# Side-chain replacements in a minibinder against GroES

The target was the co-chaperonin GroES.

Target sequence: MSIKLTPLEDKIIVKQAEAQTQTASGLYIPDNAKEKPQQGEVLAVGPGRRDDKGERIPMDVKVGDKVLYSKYGGTEVHYEGEDYLIVGARDILAILG

Starting binder sequence: SRTVRIRDRDGRFQRFRFSKADIEEILEDLQEYAENNDDMSEEEQAAFNTLFSVFFIILEDMQ

The two are predicted to dock like this:
């Protein structure tokens, strides 16, 4: 997969994966979750925002990571026939792996 | 088992190693808590549901 978009600061480009709402055991994702988590793959990672002293704050994610993230507040981008989401580092809830 | 990094209240990632059974136990405990505590505020309920959903998705990924 090739992507030509370069995120700035602490932005991350994610390709959404399909999610299921039920396990084999019958458990359900609550439909009133404040920020319904989504699963996806990190395709591009910004250089990190700068702190008050001008130092880059390292990004916790890498290209190829599988993440859980909140899509609320993310920006959808349609590019070369595919849909992507741009999220901020703060929107990453968990890194699987 | 699976290693995951989960963001805490301070915004920092904490590293955990969970077996499938660990996640199942966490989800069962969370469900029991919700069943026994029906007076949570809307904010508390939303935060609880988000936490439950994170573990649910982790379990789904392990299957």
């Amino acid at each position: 997969m090739s992507i030509k978009l370069t995120p700035l600061e602490d932005k991350i480009i994610v390709k959404q994966a399909e999610a299921q709402t039920q396990t084999a055991s019958g458990l359900y994702i609550p439909d009133n979750a404040k920020e319904k988590p989504q699963q996806g793959e990190v395709l591009a990672v910004g250089p990190g925002r700068r702190d008050d002293k001008g130092e880059r704050i390292p990004m916790d994610v890498k290209v190829g990571d599988k993440v859980l993230y909140s899509k609320y507040g993310g920006t959808e981008v349609h590019y070369e026939g595919e849909d992507y989401l741009i999220v901020g580092a703060r929107d990453i809830l968990a890194i699987l792996g | 088992s699976r290693t995951v990094r989960i963001r805490d209240r301070d915004g920092r990632f904490q590293r955990f190693r969970f077996s499938k059974a660990d996640i199942e136990e966490i989800l069962e405990d969370l469900q029991e808590y919700a069943e026994n505590n029906d007076d949570m505020s809307e904010e508390e309920q939303a935060a609880f549901n988000t936490l439950f959903s994170v573990f649910f998705i982790i379990l789904e990924d392990m299957q």

All structures and binding outcomes here were predicted by computer, not measured.

1. The variant with I6D and Q31F was predicted to come out far behind the starting design, the first incumbent. The binder's I6, in strand 1, had grazed target L93 and A94, while its Q31, in helix 1, had grazed target L27. The variant could not be placed reliably on the target. Aspartate is a poor strand former and may have unsettled the fold, but its effect was not separated from that of Q31F.

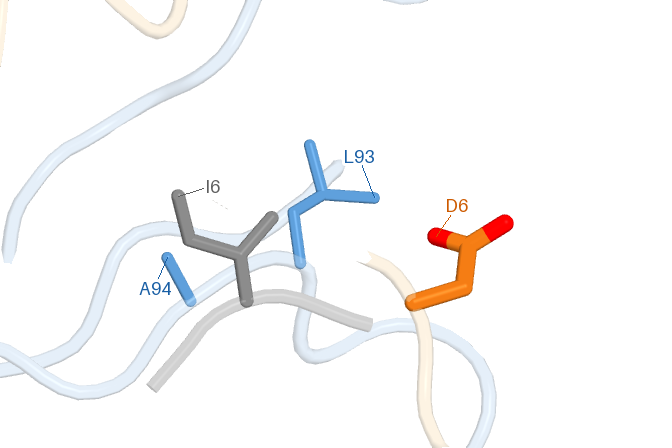
I6D near target L93 and A94, with the variant laid onto the earlier design's pose, the old side chain gray, the new one orange and target residues blue. Only one of the repeated predictions is pictured each time, with dashes for its possible hydrogen bonds; a bond that most other predictions lack is treated as absent in the text.

2. Replacing F52 and V54 in the binder's helix 2, as F52Y and V54E, greatly weakened predicted affinity. F52 had rested on target P30 and V54 on target L68, and no dependable binding geometry emerged without them. The cost of burying a carboxylate against leucine was a plausible cause, although the tyrosine could have contributed.

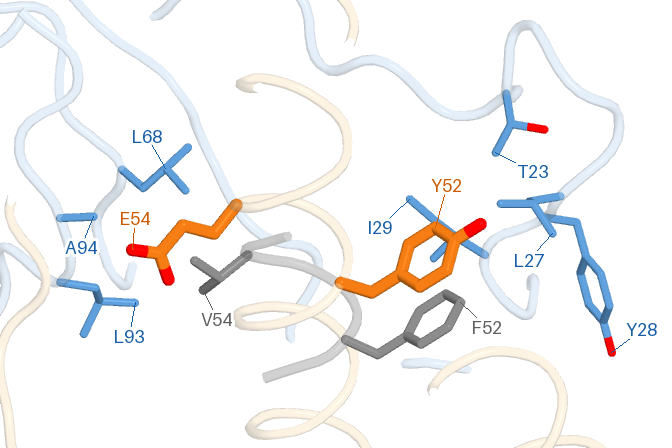
F52Y and V54E with target residues including L27, I29, L68 and L93.

3. The binder bearing E60R was modelled to hold the target about as well as the incumbent, which stayed. In helix 2, glutamate had lain against target Q20. Arginine kept that contact and added hydrogen bonds to the Q20 backbone and to target Q39. These neutral, polar neighbours apparently accepted either charge.

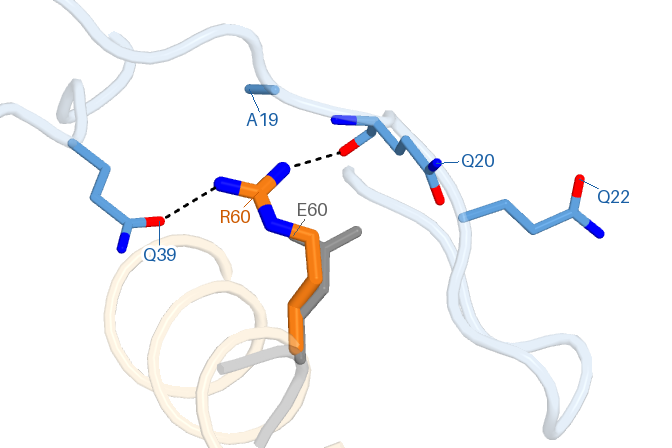
E60R with target A19, Q20, Q22 and Q39.

4. If tested, A46V with N49D was expected to finish level with the incumbent, and this helix 2 pair was not retained. Valine brushed target E35, where alanine had lacked a steady partner. The binder's N49 had touched target P30 and A33 and hydrogen-bonded to N32, whereas aspartate kept only P30. The lost contacts seemed either dispensable or offset.

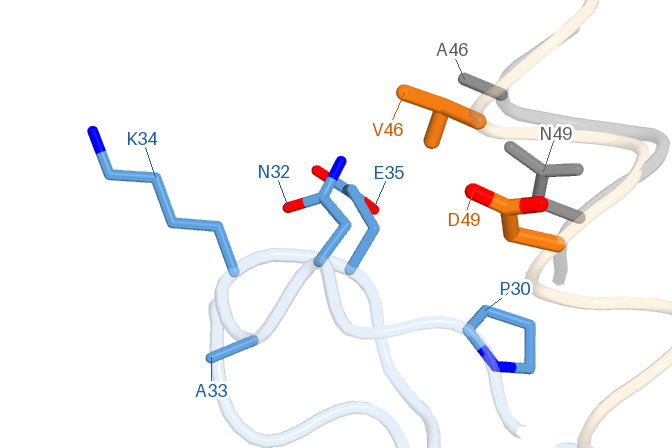
N49D and A46V with target P30, N32, A33, K34 and E35.

5. Together, F13W and N49H lowered predicted affinity. The binder's F13, in strand 2, had nestled among target D60, I92, A94 and I95, and its N49 had met the target loop around N32. The new complex was too uncertain to assign contacts. Either larger side chain might have crowded its site.

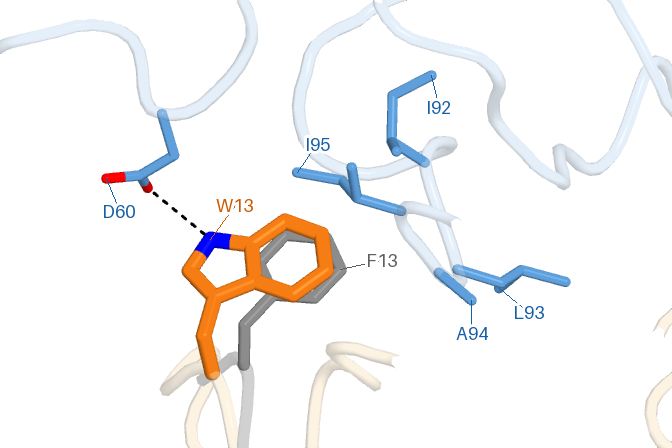
F13W with target D60, I92, L93, A94 and I95.

6. The binder carrying F52L and F56M in helix 2 was predicted to bind about as well as the incumbent and did not displace it. Leucine gave up the contact with target P30. The binder's F56 had spread across target T21, Q22, T23, L27, Y28 and I29, while methionine reached only L27 and Y28. Nonpolar contact with part of this loop appeared sufficient.

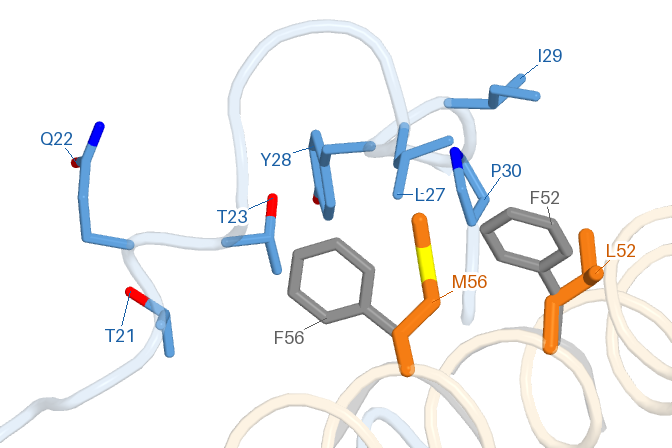
F56M and F52L with target residues including T23, L27, Y28 and P30.

7. N49D combined with S53G was expected to come out ahead, and this variant became the incumbent. In helix 2, aspartate left target P30 and N32 to lie along A33, K34 and E35, hydrogen-bonding to the K34 backbone. Serine had pressed on target P37, whereas glycine only skimmed I29 and P37. The binder's Q45 also gained target K34, and its T50 and V54 gained target L93, although F52 lost target P30. Removing the serine side chain may have let the helix settle differently. Since N49D had brought no gain alongside A46V, the benefit probably involved glycine, alone or with aspartate.

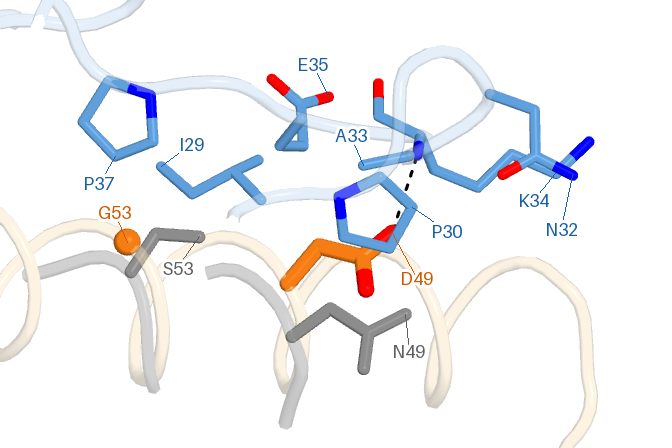
N49D and S53G with target residues including A33, K34, E35 and P37.

8. The single replacement F56R sharply reduced computed affinity. Phenylalanine had covered target Q22, T23, L27, Y28 and I29, but arginine scarcely reached target S25 and L27. The binder's own L27, Q45 and D49 lost contacts too. A charged group was evidently a poor substitute against this partly hydrophobic loop.

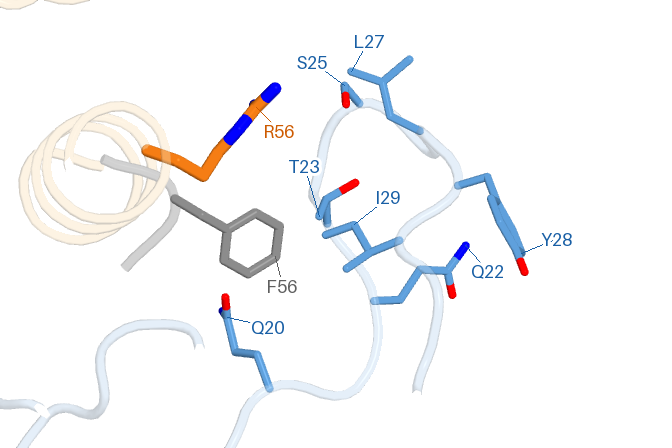
F56R with target residues including S25, L27, Y28 and I29.

9. The binder bearing R7E and Q63W was predicted to hold far less well than the incumbent. Its R7, in strand 1, had paired backbones with target L93, leaned on R90 and hydrogen-bonded to the backbone of A89 and I92. Its terminal Q63 had merely brushed target A24. No trustworthy arrangement was found for the variant. Glutamate cannot donate hydrogen bonds as arginine does, a possible explanation that did not exclude harm from tryptophan.

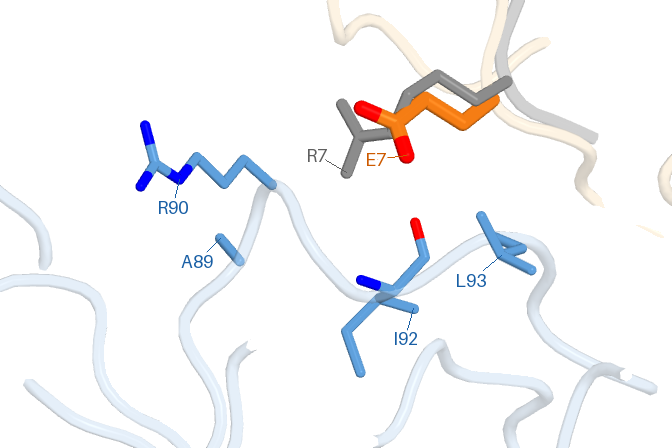
R7E with target A89, R90, I92 and L93.

10. In a test, T3W with R5M was expected to fall behind the incumbent. These strand 1 positions kept their backbone pairing with target G97 and I95, respectively. Methionine still lay against I95 and removed a positive charge near target K62, but it lacked arginine's hydrogen bond to the G97 backbone. That bond may have mattered more than the repulsion, or tryptophan may have carried its own cost.

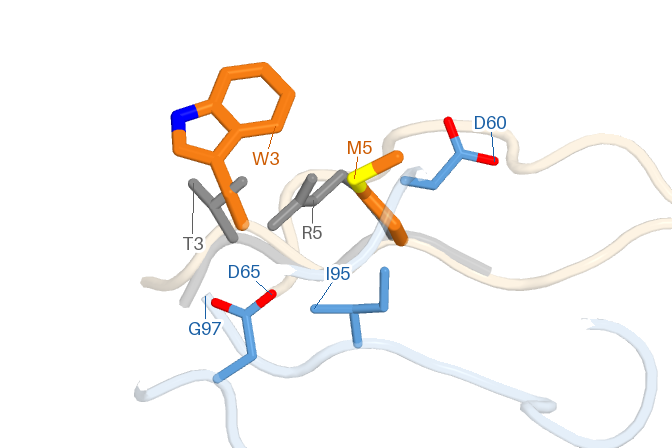
R5M and T3W with target D60, D65, I95 and G97.

11. F13G with I57M caused a large drop in predicted affinity. The binder's F13 had occupied the patch around target I92 and I95, and its I57, in helix 2, had met target P37, Q39 and L68. The variant's placement was unresolved. Stripping the ring from strand 2 probably sacrificed both packing and rigidity, though methionine's share was unknown.

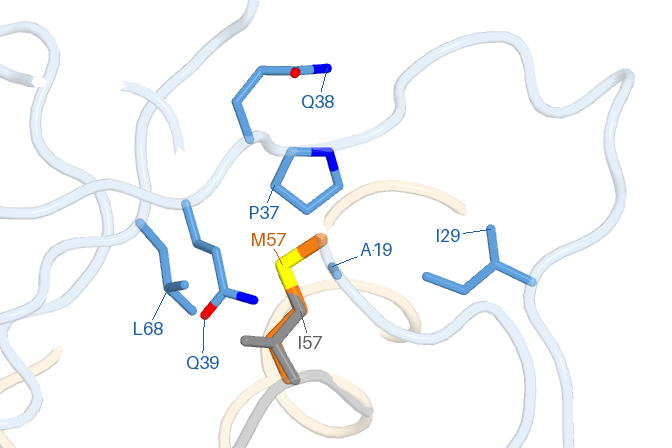
I57M with target residues including P37, Q38, Q39 and L68.

12. The binder with I57L and D61N was modelled to bind more tightly and became the incumbent. In helix 2, leucine kept target P37 and L68 while exchanging Q39 for Q38. Asparagine traded aspartate's salt bridge with target K66 for hydrogen bonds to Q39 and K66, and stayed against L96. Strand 1 also rearranged its hydrogen bonds, and the binder's F52 gained target I29. A better nonpolar fit, an amide able to both donate and accept, or the combination could have explained the gain.

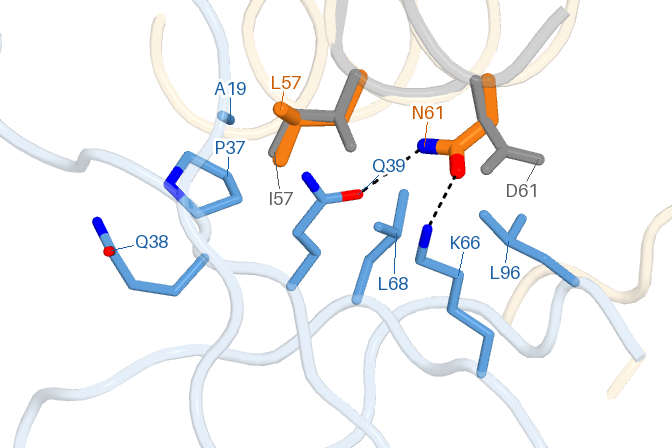
I57L and D61N with target residues including P37, Q38, Q39, K66 and L68.

13. The variant with F13H and L57E was expected to trail the incumbent by a wide margin. Both replacements put polar groups where hydrophobic ones had packed, the binder's F13 against target I92, A94 and I95 and its L57 against target P37 and L68. No reliable complex resulted, consistent with a penalty for burying either group.

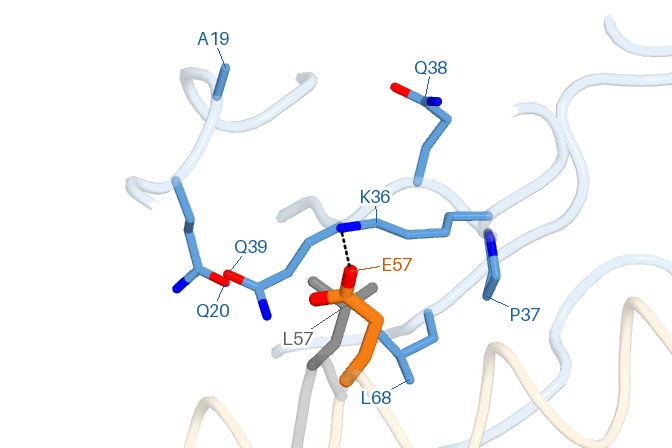
L57E with target residues including P37, Q38, Q39 and L68.

14. F56V with E60L left predicted affinity about unchanged, and the incumbent stood. Valine retained target Y28 and I29 from phenylalanine's broader footprint. Leucine gave up glutamate's hydrogen bonds to target Q20 and Q39 but lay against Q20 and T23. It may thus have covered some of the surface that the smaller valine vacated.

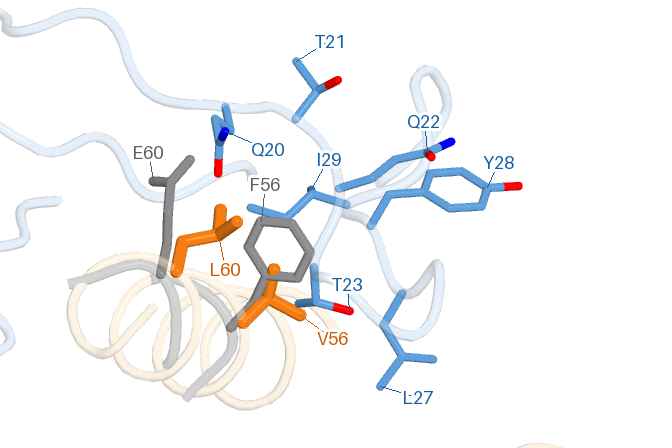
F56V and E60L with target residues including Q20, T23, Y28 and I29.

15. The binder bearing D49N and L57W was predicted to bind far more weakly than the incumbent. Asparagine lost aspartate's hydrogen bond to the target K34 backbone and only skirted that loop. Tryptophan left target P37 and Q38 for a wider surface including K66, L68 and A94 to L96, while the binder's Q45 and T50 lost their partners. The bulky ring may have levered helix 2 out of position, though the reversion to asparagine could also have been responsible.

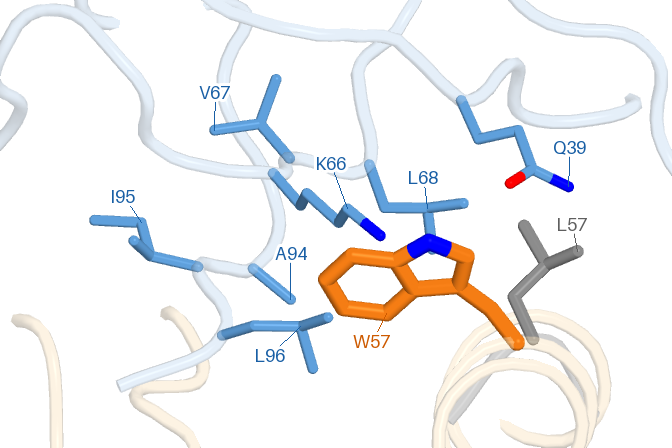
L57W with target residues including Q39, K66, L68 and L96.

16. If tested, E42K with F56G was expected to finish behind the incumbent. In helix 2, lysine abolished the salt bridge from the binder's E42 to target K34 and found no steady partner. Glycine reduced phenylalanine's broad loop contact to a glancing touch on target I29. Either loss could have accounted for the decline.

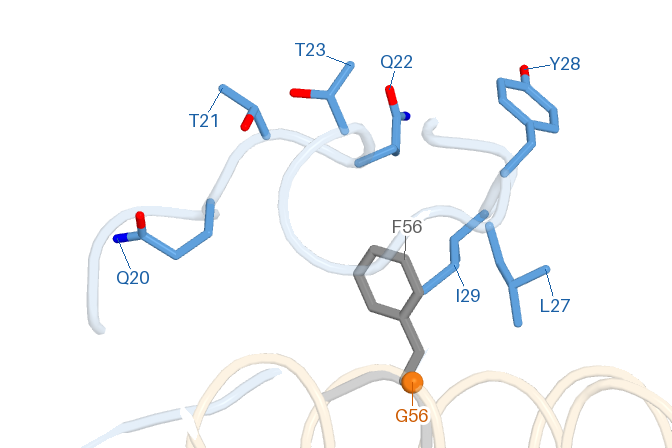
F56G with target residues including Q22, T23, L27, Y28 and I29.

17. L27M, in the binder's helix 1, improved predicted affinity and was retained. Like leucine before it, methionine rested on the target's L27. In strand 1, the binder's T3 and R5 regained hydrogen bonds to target G97, while bonds to target L96 and D60 disappeared. The flexible side chain may have fitted more comfortably, but the contacts did not clearly explain the gain.

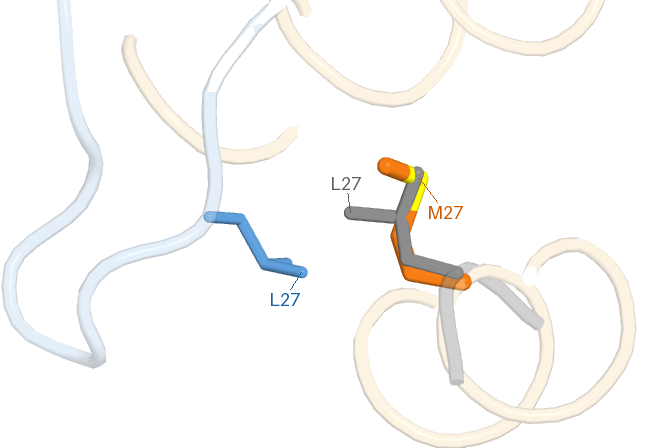
The binder's L27M replacement beside the target's L27.

The best design was variant 17, which carried L27M, N49D, S53G, I57L and D61N. It was predicted to bind far better than the starting design, and its interface was modelled with confidence.

Final binder sequence: SRTVRIRDRDGRFQRFRFSKADIEEIMEDLQEYAENNDDMSEEEQAAFDTLFGVFFLILENMQ

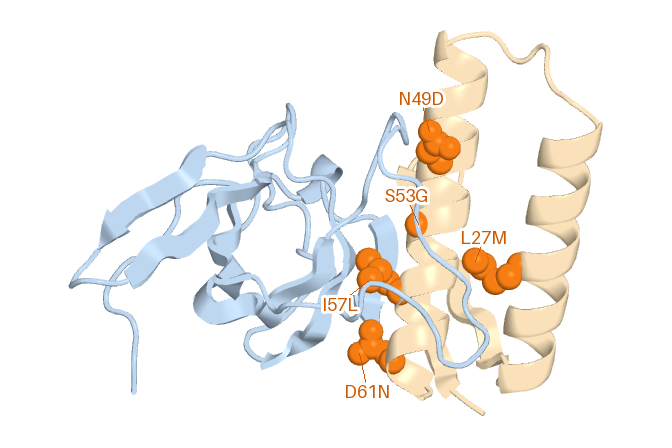
The whole final complex, with the target pale blue, the binder pale orange and side chains that differ from the start as orange spheres.

The predictions favored a binder that paired a strand with the target's C-terminal segment and laid a helix across the neighbouring surface. Binder positions 3, 5 and 7 supplied the backbone pairing, supported by arginines at 5 and 7 and phenylalanine at 13. In helix 2, the preference was for modest hydrophobic side chains at 54 and 57, facing target P37, L68 and L93, and a nonpolar one at 56, where methionine and valine were tolerated within paired replacements. Aspartate at 49 with glycine at 53 was favored as a pair, as was leucine at 57 with asparagine at 61. Methionine at binder position 27 helped alone, and position 60 accepted varied chemistry.

The clearest thing to avoid was arginine at binder position 56. With less certainty, because the replacements came in pairs, the predictions also disfavored acidic residues at 6, 7, 54 and 57, replacement of F13, glycine at 56 and tryptophan at 57.